Engineer: The target is a DUF3558 domain-containing protein from Rhodococcus triatomae: MRAWGIVASTCAAVLVSGCSAGGQEGNSPFASPSSTSEIRKPRLTDLSARPDVIFDPCMDIPDDALRAAGLEPSTRSFEDVSSSDRTFLICAYRPGPRGMYVNIGSSNSTYDEYVAKESESELHEYDIDGRRAVTKHVGSRGGNCILTVETSYGTLGVTRDLFDSELPREQSCDGIDDMARIFLSHLPEGA

The starting nanobody, numbered sequentially rather than by an antibody scheme, is: QVQLVESGGGSVQAGGSLRLSCAASGSNFSFYSMGWYRQAPGKQRELVAAINFDGITDYADFVKGRFTISRDNAKNTVYLQMNSLKPEDTAVYYCKATRPVLWGLDEILQYWGQGTQVTVSS

Structure prediction before any mutation:
């Protein structure tokens, strides 16, 4: 009894695998990238036990949704930041009009962590479509607003700077909810 | 990450001119606020001129219209045109980039160049 006969049975399987498998690649009906329900592989991860950041503000917002939010897709800029314990996927955009800067962030930093870190800040907490949300301002200059919204994996945020020093601070968050709702509508199912 | 490289420093007689350049590499220069700072021996580093991403400028009082900051976003470069130079302008000149506030980060991120020497002889 020859050991190669047993290996020949294994070689028959190997023969199937070794017979120029490259040819089969061309025959599969190529499915397009799936619908919005498919979770995209994150661009960055970290070393923590936190969920992966499953929404990418640079890759997962369609151009027509960006334009509906008043942003120009061709201005897209990757601003990601990561550390050993959390991930921030961040995308910057400008509109056609001058004097506005927007970045959209997606993180596995939690809403409670954000609020606890900002405990002495002037925070305005409320609800957006059943999600906890909070706004704040940065520095003394008017025209900026930072919105943070809870997600299943952590938080989604919008920093908007209208770069208009004449705009009173109390008006600086006007319309940021409507902008955020556009981005939130593109979260994966259940996020 | 942004890396900044200054050039155009050197020695010049009082009343002369120099043009400093700061080339940025890495990410999206057009969103950054850029500035020139200087440090003379034994002194603190001080602002000379700054330019926001939308082109609004700010100058230190001692500049008195002698220096002009500008930016070319297509070339990822900021310039300092220095005219009517005085011996008091002798210093190492540093380029600084300040990233806009990013959502979820409490820190203002700043990047510095290595500096370029400017020496003005009387």
């Amino acid at each position: 009894m020859r050991a190669w006969g047993i290996v020949a049975s294994t070689c028959a399987a190997v023969l199937v695998s070794g017979c120029s498998a490259g040819g089969q690649e061309g025959n599969s009906p190529f499915a397009s990238p799936s619908s919005t329900s498919e979770i995209r592989k994150p661009r960055l991860t970290d070393l923590s036990a936190r969920p992966d950041v499953i929404f990418d503000p640079c890759m997962d917002i369609p151009d027509d949704a960006l334009r509906a939010a008043g942003l120009e897709p061709s201005t897209r800029s990757f601003e990601d930041v990561s550390s050993s314990d959390r991930t921030f996927l961040i995308c910057a955009y400008r509109p056609g009009p001058r004097g506005m800067y927007v970045n959209i962030g997606s993180s596995n930093s939690t809403y409670d962590e954000y609020v606890a870190k900002e405990s002495e800040s002037e925070l305005h907490e409320y609800d957006i479509d059943g999600r906890r949300a909070v706004t704040k301002h940065v520095g003394s200059r008017g025209g900026n607003c930072i919105l943070t919204v809870e997600t299943s994996y952590g938080t989604l945020g919008v920093t908007r700077d209208l770069f208009d020093s004449e705009l009173p601070r109390e008006q600086s968050c006007d319309g940021i909810d409507d902008m955020a709702r556009i981005f939130l509508s593109h979260l994966p199912e259940g996020a | 990450q942004v890396q900044l490289v200054e050039s155009g420093g050197g020695s010049v007689q009082a009343g002369g001119s120099l043009r400093l350049s700061c080339a940025a590499s890495g990410s999206n220069f057009s969103f950054y606020s850029m500035g020139w700072y200087r440090q003379a021996p034994g002194k603190q580093r001080e602002l000379v001129a700054a330019i926001n991403f939308d082109g609004i400028t700010d100058y230190a009082d001692f500049v008195k219209g002698r220096f002009t900051i500008s930016r070319d976003n297509a070339k990822n470069t900021v310039y300092l045109q220095m005219n009517s130079l005085k011996p008091e302008d002798t210093a190492v000149y540093y380029c600084k980039a300040t990233r806009p506030v990013l959502w979820g980060l409490d820190e203002i991120l700043q990047y510095w160049g290595q500096g370029t020497q400017v020496t003005v002889s009387s």

What is the site like?

Analyst: It spans target strands bearing Phe88, Ile90, Tyr101 and Asn103, loops bearing Glu79 and Phe163, and helical residues including Tyr114. All structures and binding effects here are computed estimates, untested by experiment.

Engineer: The starting reference has no reliable pose, so its contacts are unknown. True or false: with V101Y in CDR3, it is predicted to bind less tightly.

Analyst: False; predicted binding is roughly equal. The pose remains unresolved, and the replacement is dropped.

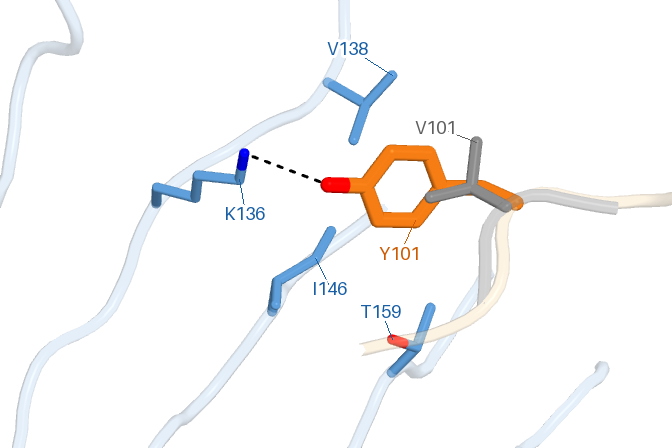
V101Y near target Val138 and Ile146, with the old side chain gray, the new orange and target residues blue. In every panel, a dashed line is a polar contact in that particular model; the text counts only contacts that most of the models share.

Engineer: Do Y32P in CDR1 plus L102I and W103F in CDR3 make that unplaced nanobody a better binder?

Analyst: Yes, a far better one in prediction, and it becomes the reference. Binder Pro32 meets target Arg141 and Phe163, and binder Ile102 meets target Ile90. Binder Phe103 lies against target Phe88, Gly105, Ile146, Thr148 and Gly157, with a backbone hydrogen bond to Asn103. The glycines probably leave room for a ring, but no single replacement can take the credit.

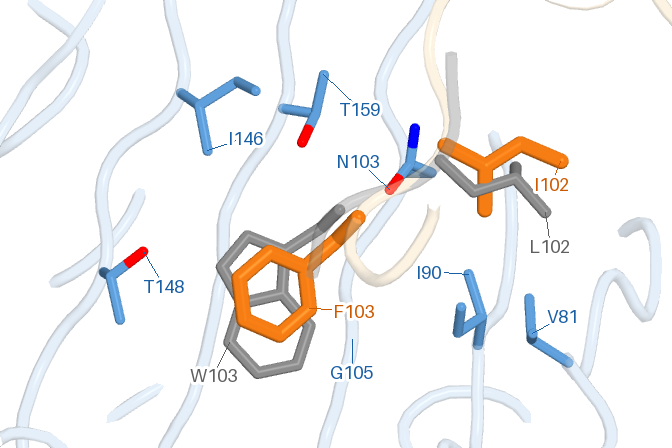
W103F and L102I beside target Ile90, Asn103, Gly105 and Thr148.

Engineer: Binder Ile56 in CDR2 touches target Glu166, and binder Leu105 in CDR3 touches target Val81. Is it correct that I56Y, F103K and L105F together outperform the reference?

Analyst: Incorrect; predicted binding is far worse, with no dependable pose. Burying lysine's charge may be responsible, though the replacements are confounded.

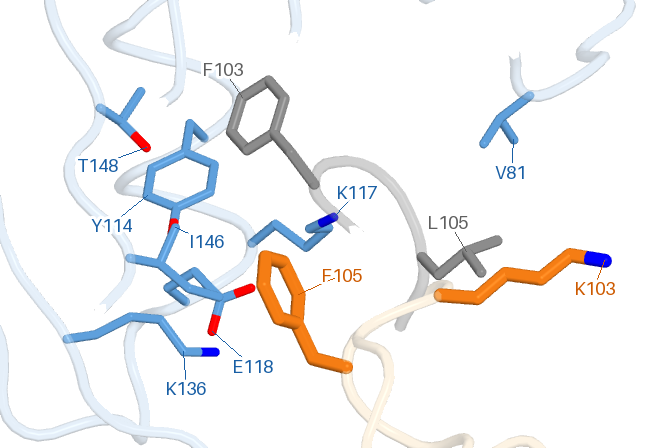
F103K and L105F overlaid on the reference pose, near target Val81, Tyr114 and Ile146.

Engineer: Binder Phe53 in CDR2 rests against target Phe163. True or false: the F53S variant binds less tightly.

Analyst: True, far less tightly by prediction, and no clear pose emerges. Small, polar serine probably cannot replace the contact between aromatic rings.

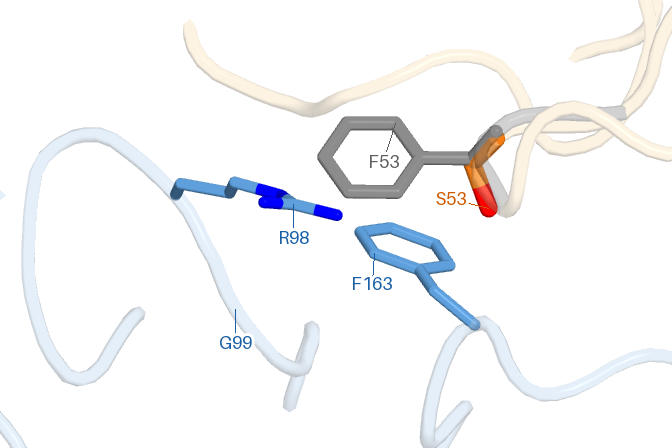
F53S overlaid on the reference pose, near target Gly99 and Phe163.

Engineer: Does F103K alone, replacing the ring over target Gly105 and Gly157, make a better binder?

Analyst: No, a far worse one is predicted, without a credible pose. This replacement suffices to do the damage, presumably because that largely nonpolar patch cannot compensate for stripping water from a charge.

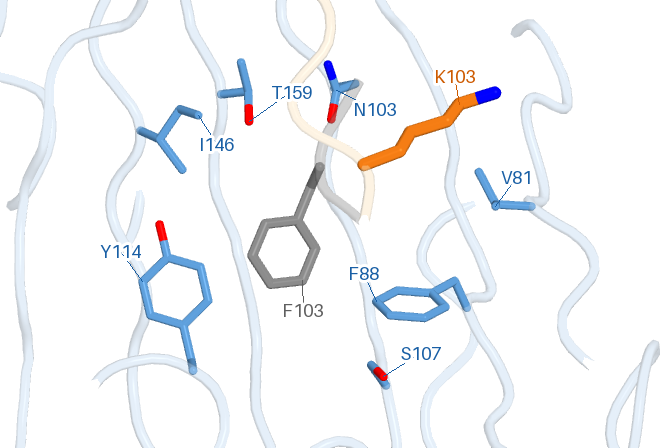
F103K overlaid on the reference pose, near target Phe88, Asn103 and Ile146.

Engineer: P32G, I102K and L105H change residues touching target Arg141, Phe163, Ile90 and Val81. Is it correct that this variant outperforms the reference?

Analyst: Incorrect; it is predicted to underperform badly and cannot be placed reliably. Glycine may loosen CDR1, while lysine and histidine may suit their hydrophobic neighbors poorly.

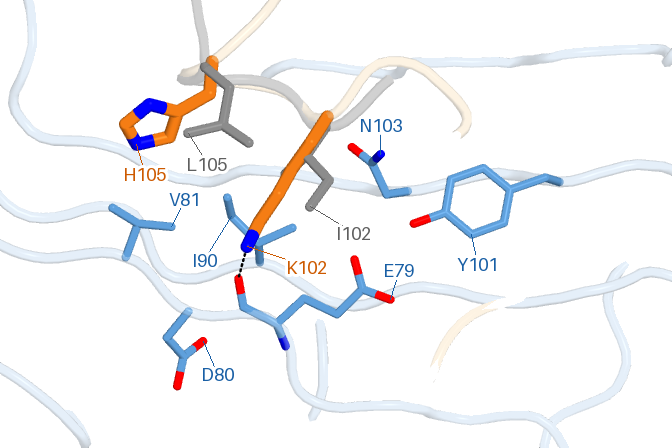
I102K and L105H near target Glu79, Val81 and Ile90.

Engineer: Binder Ser30, Pro32 and Phe53 all touch target Phe163. True or false: S30R, P32R and F53L together weaken binding.

Analyst: True, the predicted loss is large, and the pose shifts. Binder Arg30 grazes target Glu79, while binder Leu53 moves to target Arg94 and Tyr101. Binder Arg32 and Asp54 form salt bridges with target Asp161 and Arg94, respectively. These apparently cannot repay the disruption, which includes binder Phe29 leaving target Tyr101.

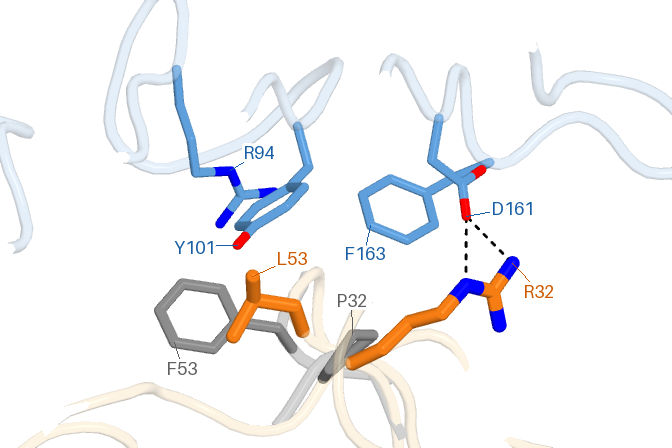
P32R and F53L near target Arg94, Tyr101, Asp161 and Phe163, with the old binder overlaid on the new pose.

Engineer: In CDR3, binder Arg99 forms a salt bridge with target Glu79 and a hydrogen bond with Tyr101. Binder Pro100 touches target Tyr101 and Phe163. Do F53E, R99Y and P100V improve binding?

Analyst: No, modeled binding is far worse, with no trustworthy pose. Removing an aromatic contact, a charge pair and a rigid proline could each contribute.

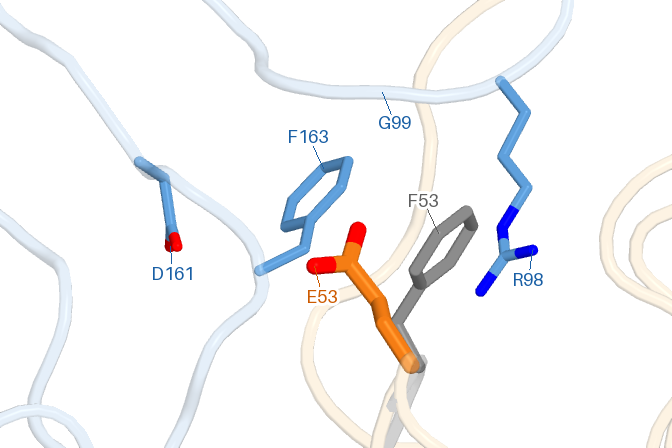
F53E overlaid on the reference pose, near target Arg98, Asp161 and Phe163.

Engineer: Binder Asn52 in CDR2 touches and hydrogen-bonds to target Ser165. Is it correct that N52T outperforms the reference?

Analyst: Correct; it is predicted to bind better and becomes the reference. Threonine keeps the contact without the hydrogen bond. Binder Asp54 gains target Phe163, while binder Asp106 trades a salt bridge with target Lys117 for a hydrogen bond to Tyr114 and contact with Ile146. The branched side chain may seat the loops more favorably.

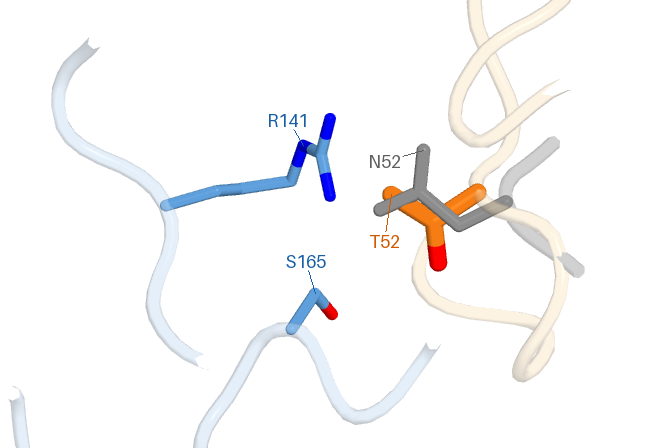
N52T near target Arg141 and Ser165.

Engineer: Binder Phe103 now touches target Phe88, Gly105, Thr148 and Gly157. True or false: F103M binds less tightly.

Analyst: True, predicted binding is weaker. Methionine reaches target Thr155 but loses Thr148 and the backbone hydrogen bond to Asn103. A flexible hydrophobic chain seems to fit less well than a flat ring.

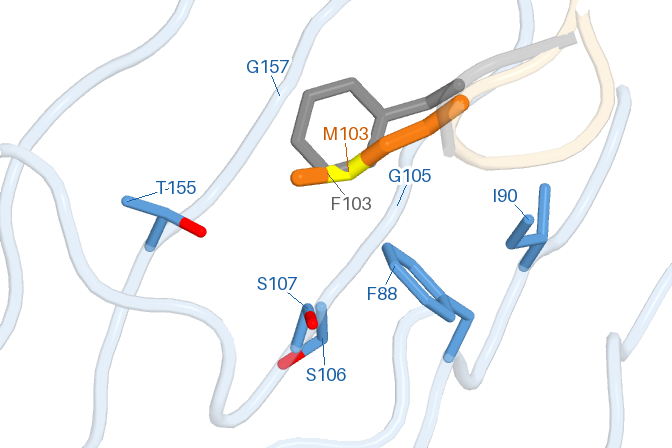
F103M near target Phe88, Gly105, Thr155 and Gly157.

Engineer: Does P32T, replacing the proline against target Arg141 and Phe163, make a better binder?

Analyst: No, a far worse one in the prediction. Threonine keeps only Phe163, the pose shifts, and binder residues 28 to 30 lose contacts. Proline's restricted backbone probably organizes CDR1.

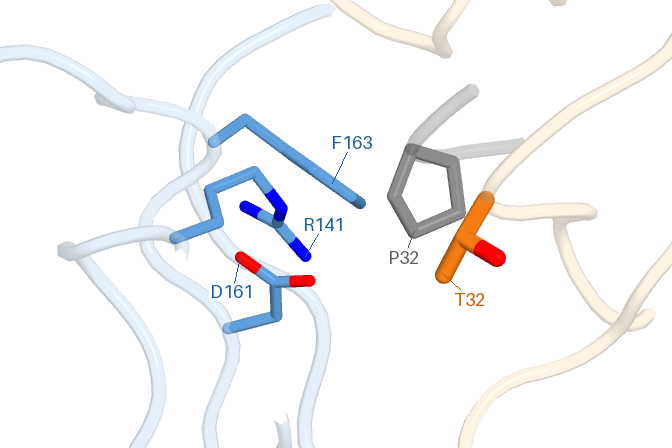
P32T near target Arg141, Asp161 and Phe163.

Engineer: Binder Leu105 now only brushes target Val81. Is it correct that L105G outperforms the reference?

Analyst: Incorrect; expected binding falls sharply, and the pose becomes uncertain. So faint a contact does not explain that; glycine may make CDR3 too flexible.

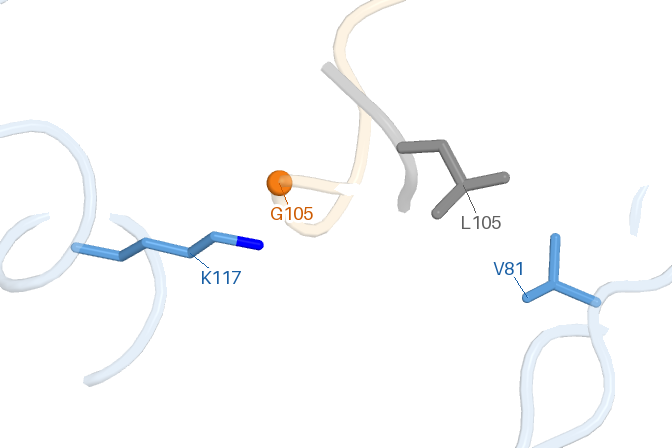
L105G overlaid on the reference pose, near target Val81 and Lys117.

Engineer: Binder Pro100 sits against target Tyr101 and Phe163. True or false: P100R weakens binding.

Analyst: True, the computed loss is large, leaving no convincing pose. Long, charged arginine probably neither fits between those rings nor braces the loop as proline does.

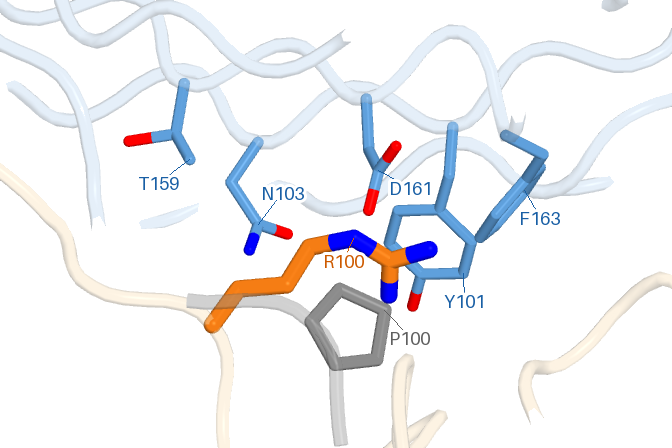
P100R near target Tyr101, Asp161 and Phe163.

Engineer: Binder Phe29 in CDR1 leans on target Tyr101. Does F29L improve binding?

Analyst: No, predicted binding is far worse. Leucine retains target Tyr101 and adds Glu79, but the binder loses hydrogen bonds to target Ser77 and Tyr114 and a contact with Ile146. The ring may help position the wider interface.

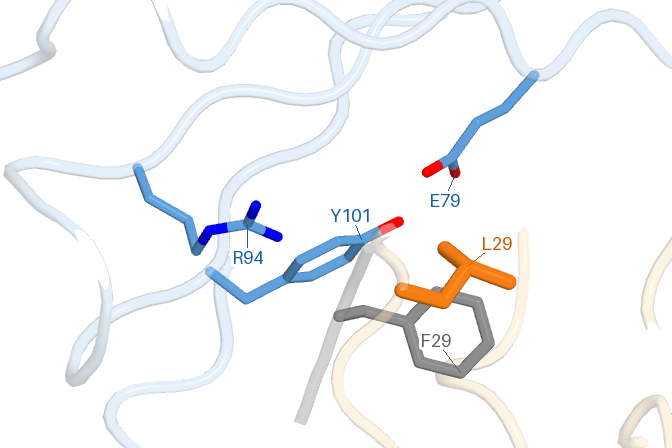
F29L near target Glu79, Arg94 and Tyr101.

Engineer: Neighboring binder Asn28 hydrogen-bonds to target Ser77 and, through the backbone, Arg94. Is it correct that N28F with F29Y and L105H outperforms the reference?

Analyst: Incorrect; it is predicted to underperform. Binder Phe28 spreads over target Ser77, Ala92, Arg94 and Tyr101, but loses the Ser77 hydrogen bond. Binder Tyr29 keeps target Tyr101, binder His105 touches target Val81, and binder Asp106 swings from target Tyr114 to Lys117. Added packing may not offset the lost hydrogen bonds, though no replacement is isolated.

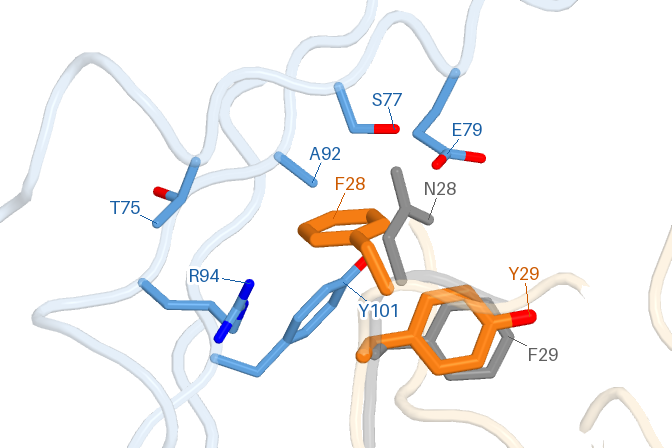
N28F and F29Y near target Ser77, Ala92, Arg94 and Tyr101.

Engineer: Binder Asp54 in CDR2 touches target Phe163, Asp164 and Ser165, hydrogen-bonding to that serine's backbone and side chain. True or false: D54M with F103I and L105I binds less tightly.

Analyst: True, far less tightly as modeled, in a shifted pose. Binder Met54 only skims target Phe163 and Asp164, and binder Ile105 grazes target Val138. Binder Ile103 meets target Ile90, Asn103 and Gly157 but leaves Phe88. Losing both polar anchoring and the ring may let the binder slide.

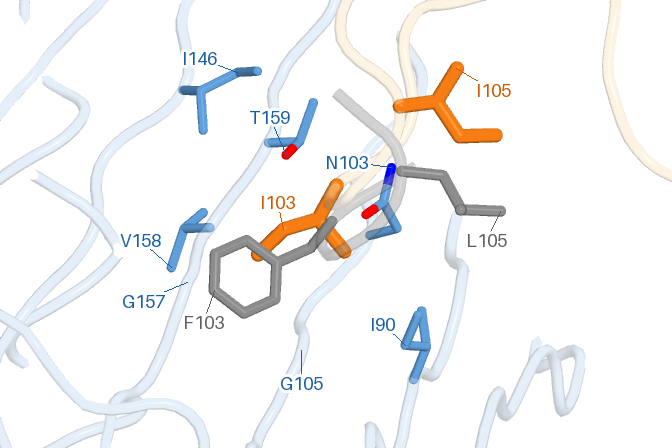
F103I and L105I near target Ile90, Asn103 and Gly157.

Engineer: Binder Asp54 also lies near the like charge of target Asp164. Does D54S alone make a better binder?

Analyst: No, a worse one is predicted. Serine scarcely reaches target Phe163, and the hydrogen bonds to Ser165 disappear. They probably outweigh the repulsion.

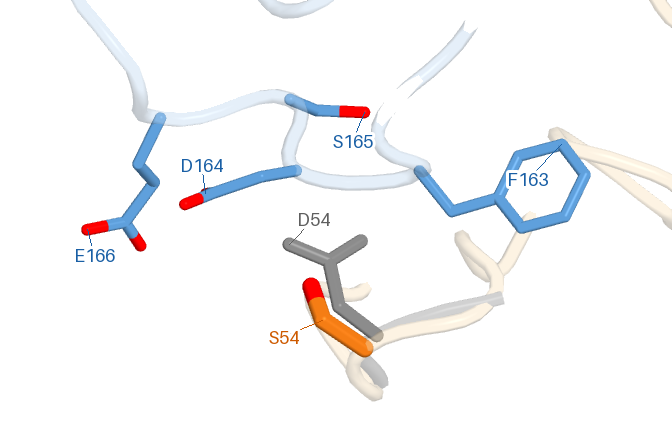
D54S near target Phe163, Asp164 and Ser165.

Engineer: N28S, I102L and L105S alter residues contacting target Ser77, Arg94, Ile90 and, faintly, Val81. Is it correct that they outperform the reference?

Analyst: Incorrect; predicted binding is far poorer, with no settled pose. Lost hydrogen bonding or altered CDR3 shape could be responsible, but the effects cannot be separated.

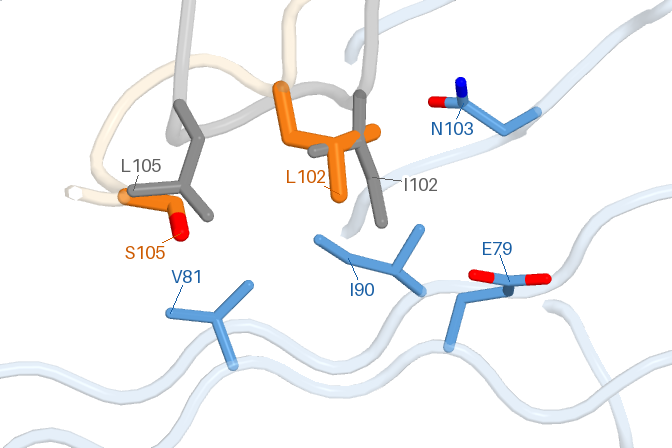
I102L and L105S overlaid on the reference pose, near target Val81 and Ile90.

Engineer: Which design is best overall?

Analyst: The one carrying Y32P, N52T, L102I and W103F. It is predicted to bind far better than the start, with moderate confidence in its interface: QVQLVESGGGSVQAGGSLRLSCAASGSNFSFPSMGWYRQAPGKQRELVAAITFDGITDYADFVKGRFTISRDNAKNTVYLQMNSLKPEDTAVYYCKATRPVIFGLDEILQYWGQGTQVTVSS

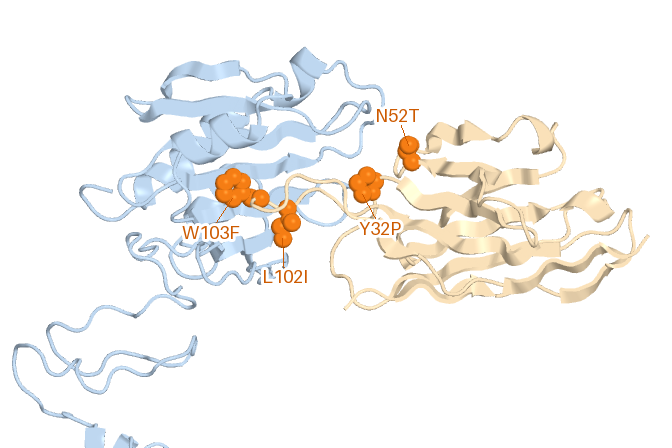
The final complex, with the target pale blue, the binder pale orange and side chains differing from the start as orange spheres.

Engineer: What does this target want from a binder?

Analyst: The predictions favor phenylalanine at binder position 103 over the target's strand glycines, at 29 against target Tyr101, and at 53 against target Phe163. They favor rigid prolines at binder positions 32 and 100, with compact threonine at 52 and hydrogen-bonding aspartate at 54 beside target Ser165. Binder Leu105 is worth keeping despite its slight contact. Binder Asn28, Arg99 and Ile102 supply hydrogen bonds, a charge pair and hydrophobic packing, although they change only in combinations.

The predictions disfavor positive charge at binder positions 100 and 103, nonaromatic substitutes for those phenylalanines, and glycine at 105. Extra salt bridges or packing bring no predicted gain in variants that disturb this arrangement.